Q: The target is a DUF3862 domain-containing protein from Paenibacillus, with this sequence: MESPSGNTGSAEKVEITKEKYDKINNGMTYKEIIKIVGGKGETITETGEEGSDLHGIGVMYRGKGEVGASATFIFVGDKLQAKSQFGLQ

The binder is a nanobody, numbered sequentially along its chain, and it starts as: QVQLQESGGGLVQPGGSLRLSCSASGSSFDFEAMGWYRQALGKQRELVANIESDGEMTYIDSVKGRFTISRDNAKNMVYLQMNSLKPEDTAVYFCNAIKILSENFARFEFYWGQGTQVTVSS

Predicted starting complex, target first:
């Protein structure tokens, strides 16, 4: 996917803090997480049929903290099942 | 190739207990997360309990205090102990697992079992 053709803006300015990461719990939808963080993250992987309860996506946010700080969220059926972070403050 | 197999479902009266087991085979037992989902007739499949590779456990509110998830990496097993069962817990219960295939999270796979029926009825 070379041409970003979305509406406007991009996700590169959105950063997640440790405080926001800690508010995100398994079972939340991506929509809910977008509201907490303040924007979309980068979709880094996607499997399965969109809309099915077997659809999986992995989303990454760059974060505040150590060099390379980030968080990753893995959704199954539009619900968060796994999260991990490195270096967030 | 990863295969998940559930067992332990059945018919029980309200207030009873069941222990579901999920056997994983076909690959190393290094899943990022394993969980139990359930699907009642006419409803969407919902997360019930989840356990991550660091041991962190998550439950939906309706089962907190009644259900306990655990994993035994040496036996390649995940369990769901279900106590104080209620009729609304009636559903097909599915085990699932998430395996990350690269260090930068560029690829992941998820796996499902075939499901085991739990029926809570007098």
């Amino acid at each position: 996917m070379e041409s970003p053709s979305g509406n406007t803006g991009s996700a590169e300015k959105v950063e997640i803090t440790k405080e926001k990461y800690d508010k995100i719990n398994n079972g939340m939808t991506y929509k809910e997480i977008i509201k907490i963080v303040g924007g979309k993250g980068e979709t880094i992987t996607e499997t399965g049929e969109e809309g099915s309860d077997l659809h999986g996506i992995g989303v990454m946010y760059r974060g505040k903290g150590e060099v390379g700080a980030s968080a990753t969220f893995i959704f199954v059926g539009d619900k968060l099942q796994a999260k991990s972070q490195f270096g967030l403050q | 190739q990863v295969q998940l197999q559930e067992s332990g479902g059945g018919l029980v009266q309200p207030g009873g207990s069941l222990r579901l087991s999920c056997s994983a085979s076909g690959s190393s037992f290094d899943f990022e997360a394993m969980g139990w989902y359930r699907q009642a007739l006419g409803k969407q499949r919902e997360l019930v309990a989840n356990i991550e590779s660091d041991g962190e456990m998550t439950y939906i509110d309706s089962v907190k205090g009644r259900f306990t998830i655990s994993r035994d990496n040496a036996k390649n097993m995940v369990y769901l102990q279900m106590n104080s069962l209620k009729p609304e817990d009636t559903a097909v219960y599915f085990c699932n697992a998430i395996k990350i295939l690269s260090e930068n999270f560029a690829r992941f796979e998820f796996y499902w079992g075939q499901g085991t029926q739990v029926t809570v009825s007098s």

Where do they meet?

A: Mostly on the target's β-strands and neighbouring loops. The binder's Tyr37, Asn50 and Asn96 hydrogen-bond to target Gln81, while its Glu52 and Thr58 bond to target Asn26. In CDR3, Ile98, Ile100 and Phe108 gather around target Ile74, and Phe110 lies along target Leu54, His55 and Gly56. All structures and binding changes here are computed predictions, not measurements.

Q: What does N50R, in CDR2, do?

A: It gives a predicted loss. Asn50 hydrogen-bonds to both the backbone and side chain of target Gln81, whereas the arginine mutant has no reliable placement on the target. Arginine is probably too long to reproduce those close bonds.

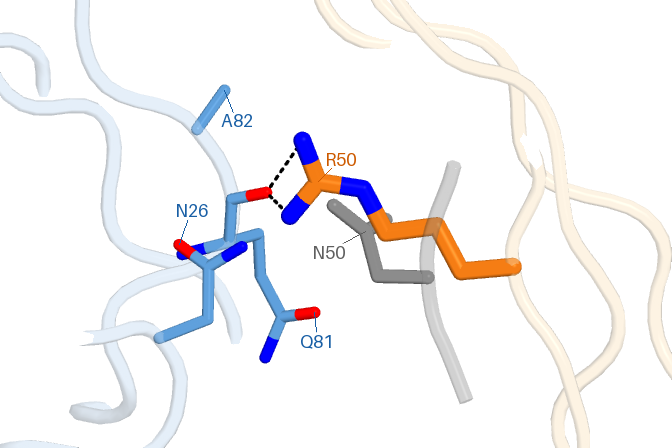
N50R near target Asn26, Gln81 and Ala82, with the old side chain gray, the new one orange and target residues blue. Each close-up shows one of several predicted models, with close polar atoms joined by dashes; only those that persist from model to model count as bonds in the text.

Q: And I98T, in CDR3?

A: This mutant is expected to be a weaker binder. Ile98 rests against target Ile74 and Gln81. The new complex is uncertain, but the smaller, more polar threonine would plausibly cover that surface less well.

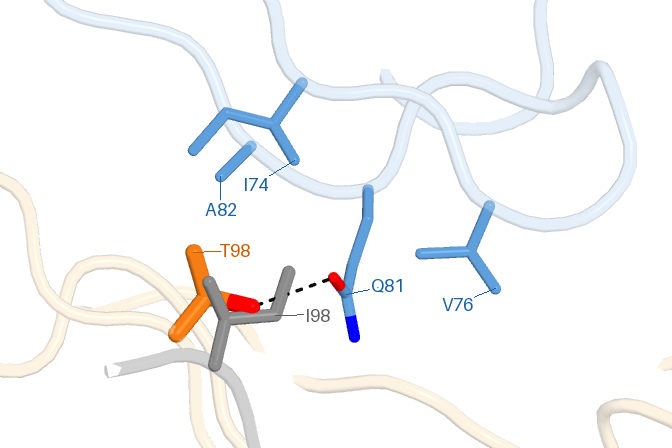
I98T with target Ile74, Val76, Gln81 and Ala82.

Q: What about I100D, in the same loop?

A: It is predicted to bind more tightly and becomes the current lead. Ile100 touches target Ile74, while Asp100 holds no lasting contact. Elsewhere, binder Glu52 gains contact with target Ala82 and a hydrogen bond to the Lys83 backbone, and binder Arg45 reaches target Leu54, though binder Phe108 leaves target Ile57. The benefit may come from this resettling of the interface.

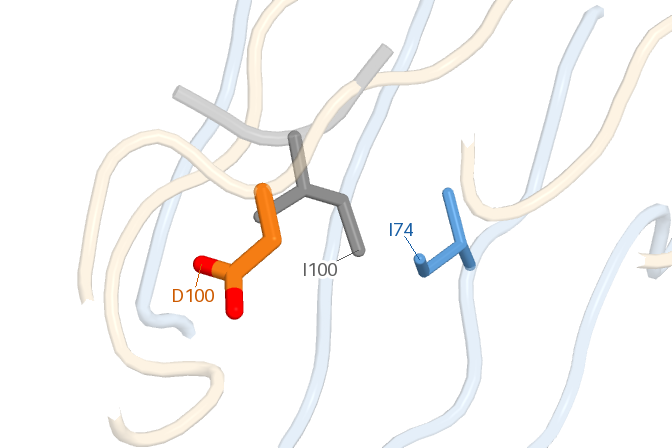
I100D beside target Ile74.

Q: How do N50I, T58R and N96V fare together?

A: They bring a large predicted loss, with no dependable pose. In the current lead, Asn50 and Asn96 bond to target Gln81, and Thr58 to target Asn26. Isoleucine and valine side chains cannot hydrogen-bond, and arginine is much longer than threonine, so any of the three could contribute.

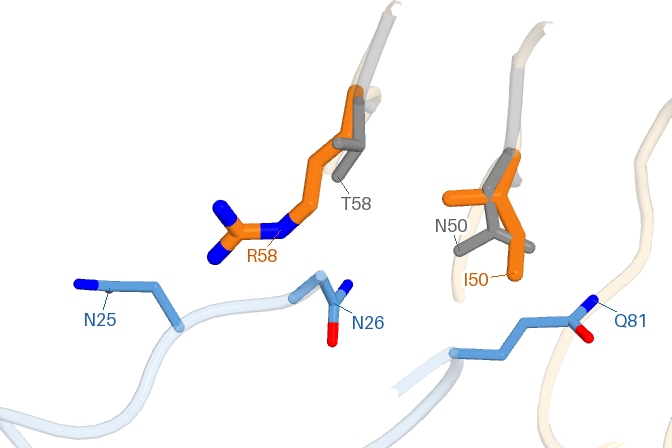
T58R and N50I, laid onto the earlier design's pose, with target Asn25, Asn26 and Gln81.

Q: What happens with N104D, in CDR3?

A: The mutant is predicted to bind more weakly, and its position on the target becomes unclear. Asn104 has no persistent target contact in the current lead, so the contacts do not explain this result.

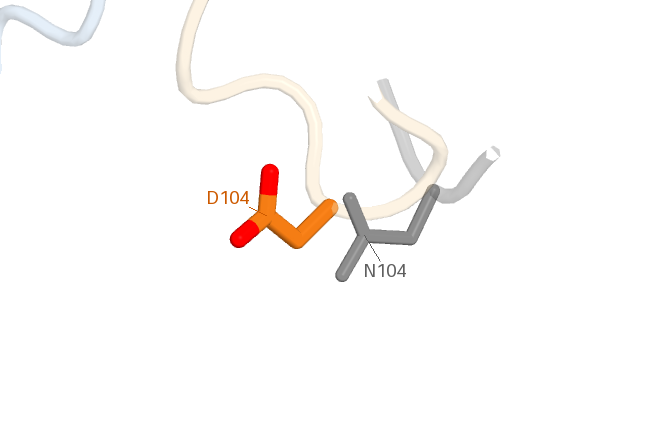
N104D laid onto the earlier design's pose, with no target residue close enough to draw.

Q: Suppose E52N, I98Y and A106V are combined?

A: Expect a much weaker binder, without a trustworthy model of the complex. Glu52 bonds to target Asn26 and the Lys83 backbone, Ile98 meets target Ile74 and Gln81, and Ala106 grazes target Ile44. Asparagine shortens and neutralizes the first, while the other two grow bulkier. Their effects cannot be separated.

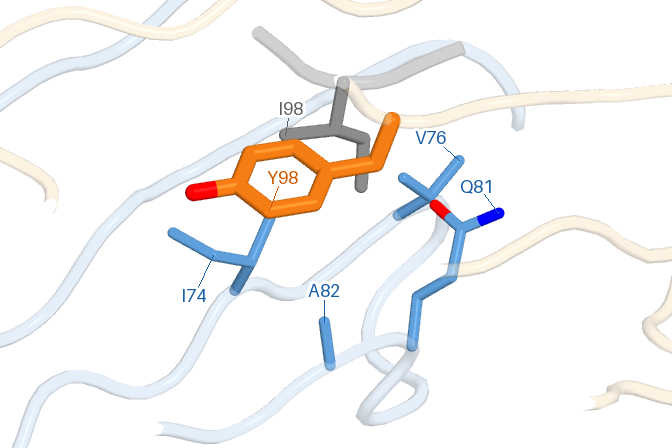
I98Y with target Ile74, Val76, Gln81 and Ala82.

Q: What does I98M do by itself?

A: It causes a large predicted loss, and no pose stands out. Methionine is hydrophobic too, but longer, unbranched and more flexible. Taken with the threonine result, this suggests that the space by target Ile74 and Gln81 suits isoleucine's shape as well as its nonpolar character.

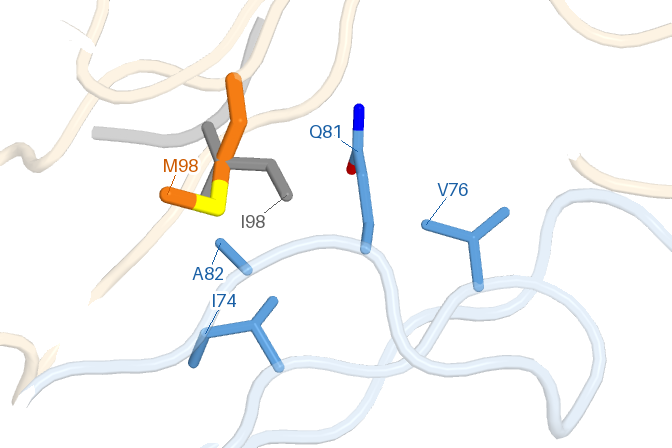
I98M among target Ile74, Val76, Gln81 and Ala82.

Q: And F110S, near the end of CDR3?

A: A weaker binder is expected. In the current lead, the Phe110 ring spans target Thr47, Gly56, Ile57, Ile74 and Val76. The mutant cannot be placed with confidence, but small, polar serine would probably leave this largely nonpolar patch uncovered.

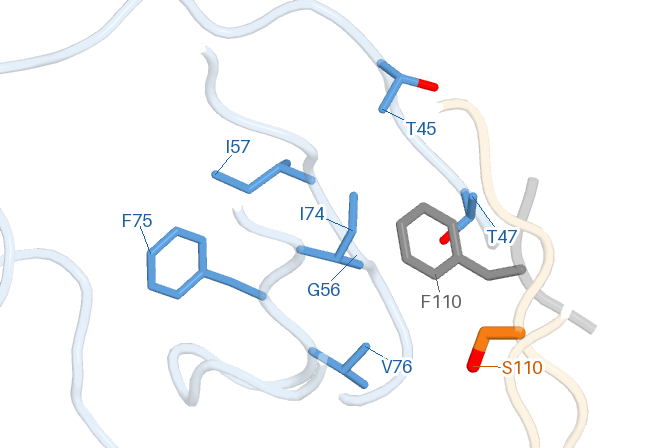
F110S with target Thr45, Thr47, Gly56, Ile57, Ile74 and Val76.

Q: What comes of G35S, N96R and F110I together?

A: That mutant is predicted to bind far more weakly, with its pose unresolved. Gly35, in CDR1, just brushes target Gln81, and Asn96 bonds to it, so larger residues at either position might crowd it. Isoleucine also replaces the ring over target Ile74 and Val76. This combination cannot single out a cause.

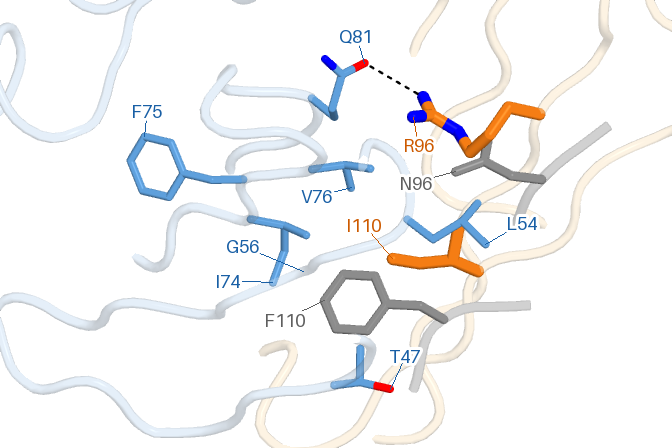
F110I and N96R with target Thr47, Gly56, Ile74, Val76 and Gln81.

Q: How does G35S behave alone?

A: It gives a large predicted loss and no convincing pose. Although Gly35 makes only slight contact with target Gln81, having no side chain may leave room for that glutamine and the binder residues holding it. This mutation could be enough to account for the preceding result.

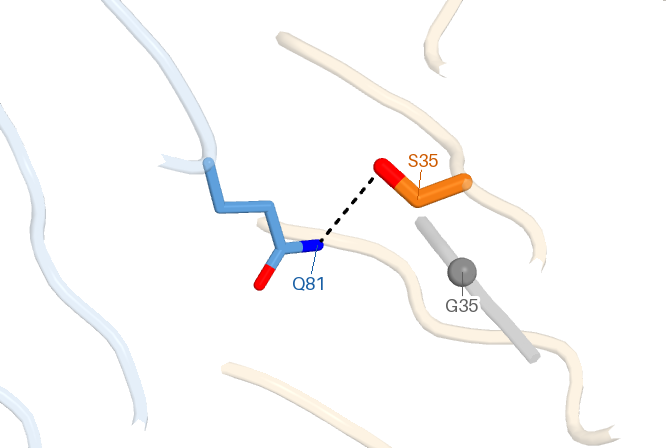
G35S beside target Gln81.

Q: What about E52L, in CDR2?

A: It is expected to be a far weaker binder. Glu52 touches target Ala82 and hydrogen-bonds to Asn26 and the Lys83 backbone. The mutant's arrangement is uncertain, but leucine's side chain cannot make such bonds, which suggests this spot needs a polar partner.

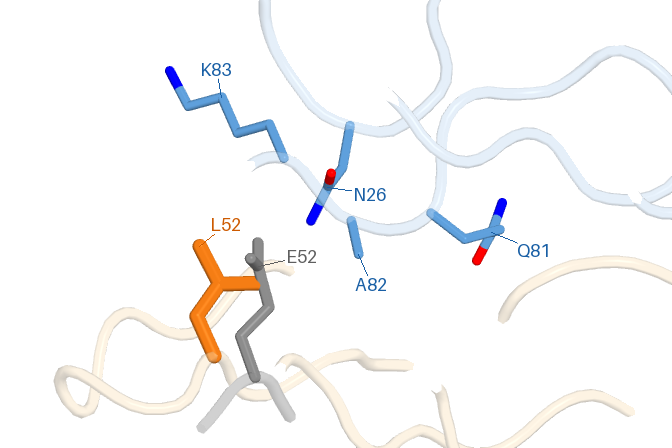
E52L with target Asn26, Gln81, Ala82 and Lys83.

Q: How does F110N compare with the current lead?

A: The predicted loss is large, and no reliable complex emerges. Asparagine would put a polar amide where the ring covers target Ile57, Ile74 and Val76. As with serine, the likely problem is a poor match to hydrophobic surface.

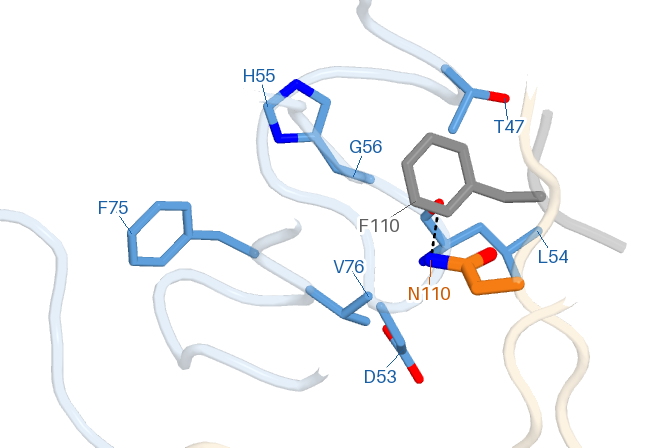
F110N with target Thr47, Leu54, Gly56 and Val76.

Q: And F108G, in CDR3?

A: The mutant is predicted to bind much more weakly and has no well-defined pose. Phe108 lies against target Ile44, Thr45, Thr72 and Ile74, and its backbone bonds to Thr45. Glycine removes the whole side chain and may also loosen the loop that presents that backbone.

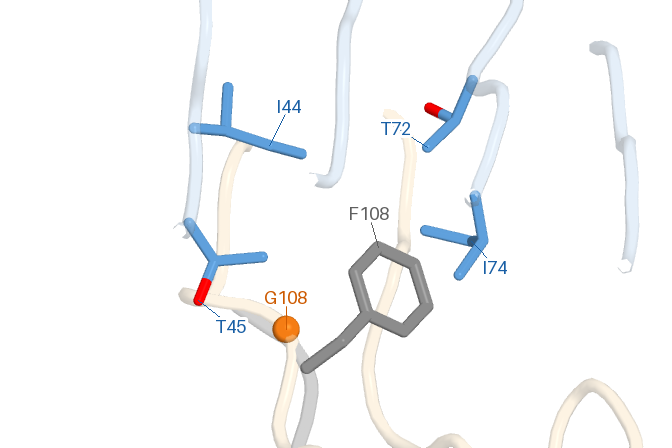
F108G with target Ile44, Thr45, Thr72 and Ile74.

Q: What do T58S, D100I and F110I do in combination?

A: They yield a predicted gain, and this mutant becomes the current lead. Ser58 only skims target Asn26, where threonine makes a hydrogen bond. The restored Ile100 lightly meets target Ile74, and Ile110 keeps just Val76 from the ring's broad footprint.

Meanwhile, binder Ala106 gains a backbone bond to target Thr45, and binder Phe108 trades target Ile44 for Ile57 and Gly58. Binder Glu52 lets go of target Ala82 and Lys83. CDR3 may sit better this way, though no single mutation can be credited.

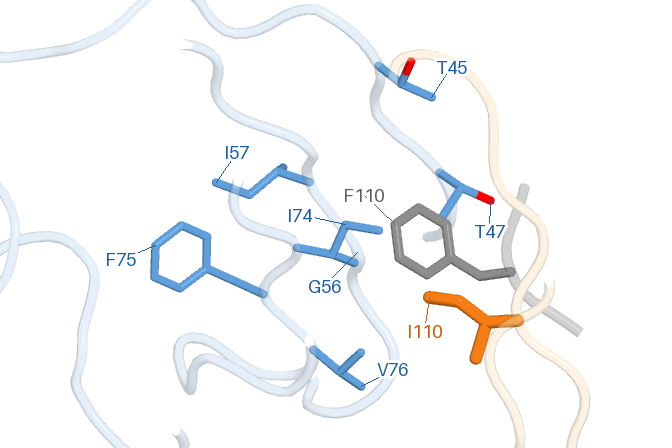
F110I with target Thr47, Gly56, Ile57, Ile74 and Val76.

Q: What does I100Y do from there?

A: Predicted binding is essentially unchanged, so the current lead keeps Ile100. Tyrosine makes fuller contact with target Ile74 and adds a hydrogen bond to Ser84. Extra contacts evidently need not help, and this position appears tolerant of quite different side chains.

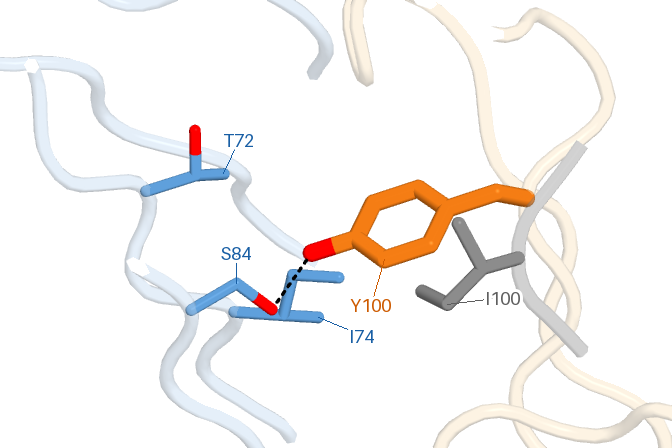
I100Y with target Thr72, Ile74 and Ser84.

Q: How about N96H, I98L and F105L, all in CDR3?

A: Together they are expected to make a much weaker binder, whose pose is in doubt. Asn96 bonds to target Gln81, Ile98 sits against Ile74 and Gln81, and Phe105 covers target Thr72 and Ser84. Each replacement keeps broadly similar chemistry but alters shape, which may matter at any of these positions.

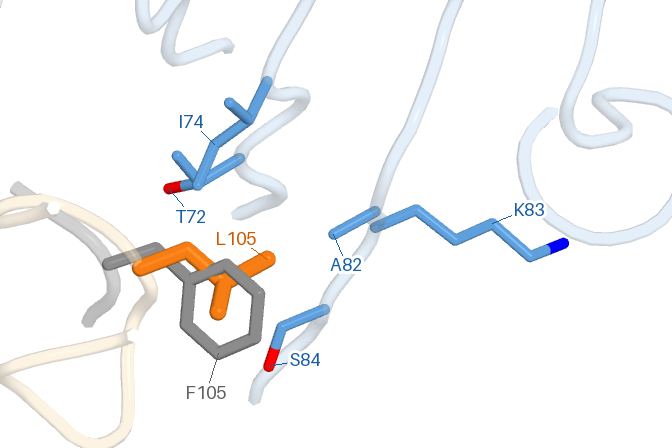
F105L with target Thr72, Ile74, Ala82, Lys83 and Ser84.

Q: What happens with E103R, in CDR3?

A: It produces a large predicted gain and is carried forward as the current lead. Glu103 has no stable contact with the target. Arg103 hydrogen-bonds to target Ser70, bonds through its backbone to Thr72, and lies along Ala71, Thr72, Ser84, Gln85 and Phe86.

Binder Phe105 gives up target Thr72 and Ser84, while binder Ala33 and Ile98 pick up target Ala82, and Ile100 settles against target Ile74. None of arginine's partners is acidic, so its reach and hydrogen bonding are a likelier explanation than a salt bridge.

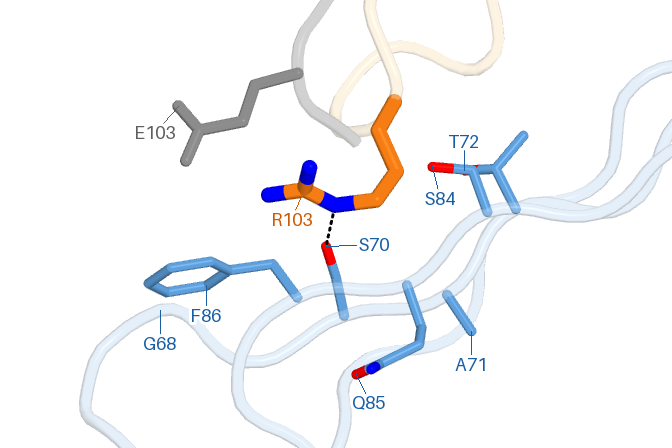
E103R, with the old binder laid onto the new pose, near target Ser70, Ala71, Thr72, Ser84, Gln85 and Phe86.

Q: And F108L?

A: It is predicted to bind far more weakly. Leucine retains the ring's contacts with target Thr45, Thr47, Gly56, Ile57 and Ile74, but misses Gly58. Binder Glu52 regains target Ala82 and Lys83, and binder Ile98 reaches target Val76, while binder Ala33, Tyr37 and Gln44 lose target Ala82, Val76 and Asp53, respectively.

These shifts only partly explain so large a loss. Glycines leave a strand's backbone exposed, and a broad, flat ring probably covers it better than either leucine or glycine can.

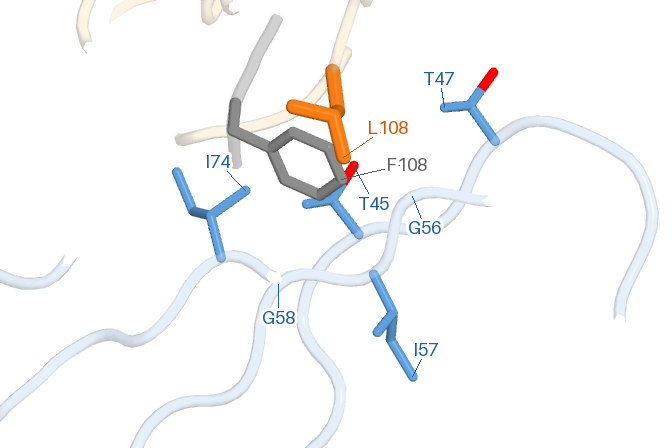
F108L with target Thr45, Thr47, Gly56, Ile57, Gly58 and Ile74.

Q: Which design comes out best overall?

A: The one carrying T58S, E103R and F110I, with position 100 back at its original isoleucine. It has a confidently modelled interface and is predicted to bind far more tightly than the starting nanobody.

Its sequence is: QVQLQESGGGLVQPGGSLRLSCSASGSSFDFEAMGWYRQALGKQRELVANIESDGEMSYIDSVKGRFTISRDNAKNMVYLQMNSLKPEDTAVYFCNAIKILSRNFARFEIYWGQGTQVTVSS

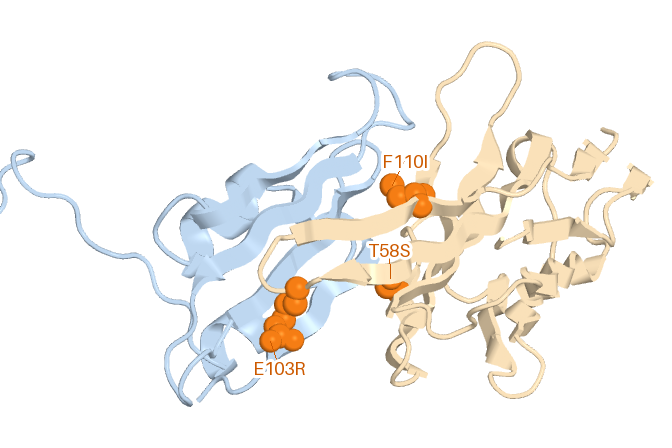
The whole final complex, with the target pale blue, the binder pale orange and side chains that differ from the start as orange spheres.

Q: So what does this target want from a binder?

A: The predictions favor compact hydrogen-bonding partners around target Gln81, supplied by binder Asn50 and Asn96 alongside Tyr37, with Gly35 leaving room. At target Asn26, they favor Glu52, supported by a small hydroxyl side chain at binder position 58.

Across the strands, they favor well-fitted hydrophobic residues: binder Ile98 against target Ile74, the Phe108 ring over target Gly56 to Gly58, and isoleucine or phenylalanine at binder position 110 against target Val76. Binder Arg103 extends the interface to target Ser70, Thr72 and Ser84 through Phe86, while position 100 allows more freedom.

They disfavor a side chain at binder position 35, arginine at 50, leucine at 52, threonine or methionine at 98, aspartate at 104, a smaller residue at 108, and small polar residues at 110.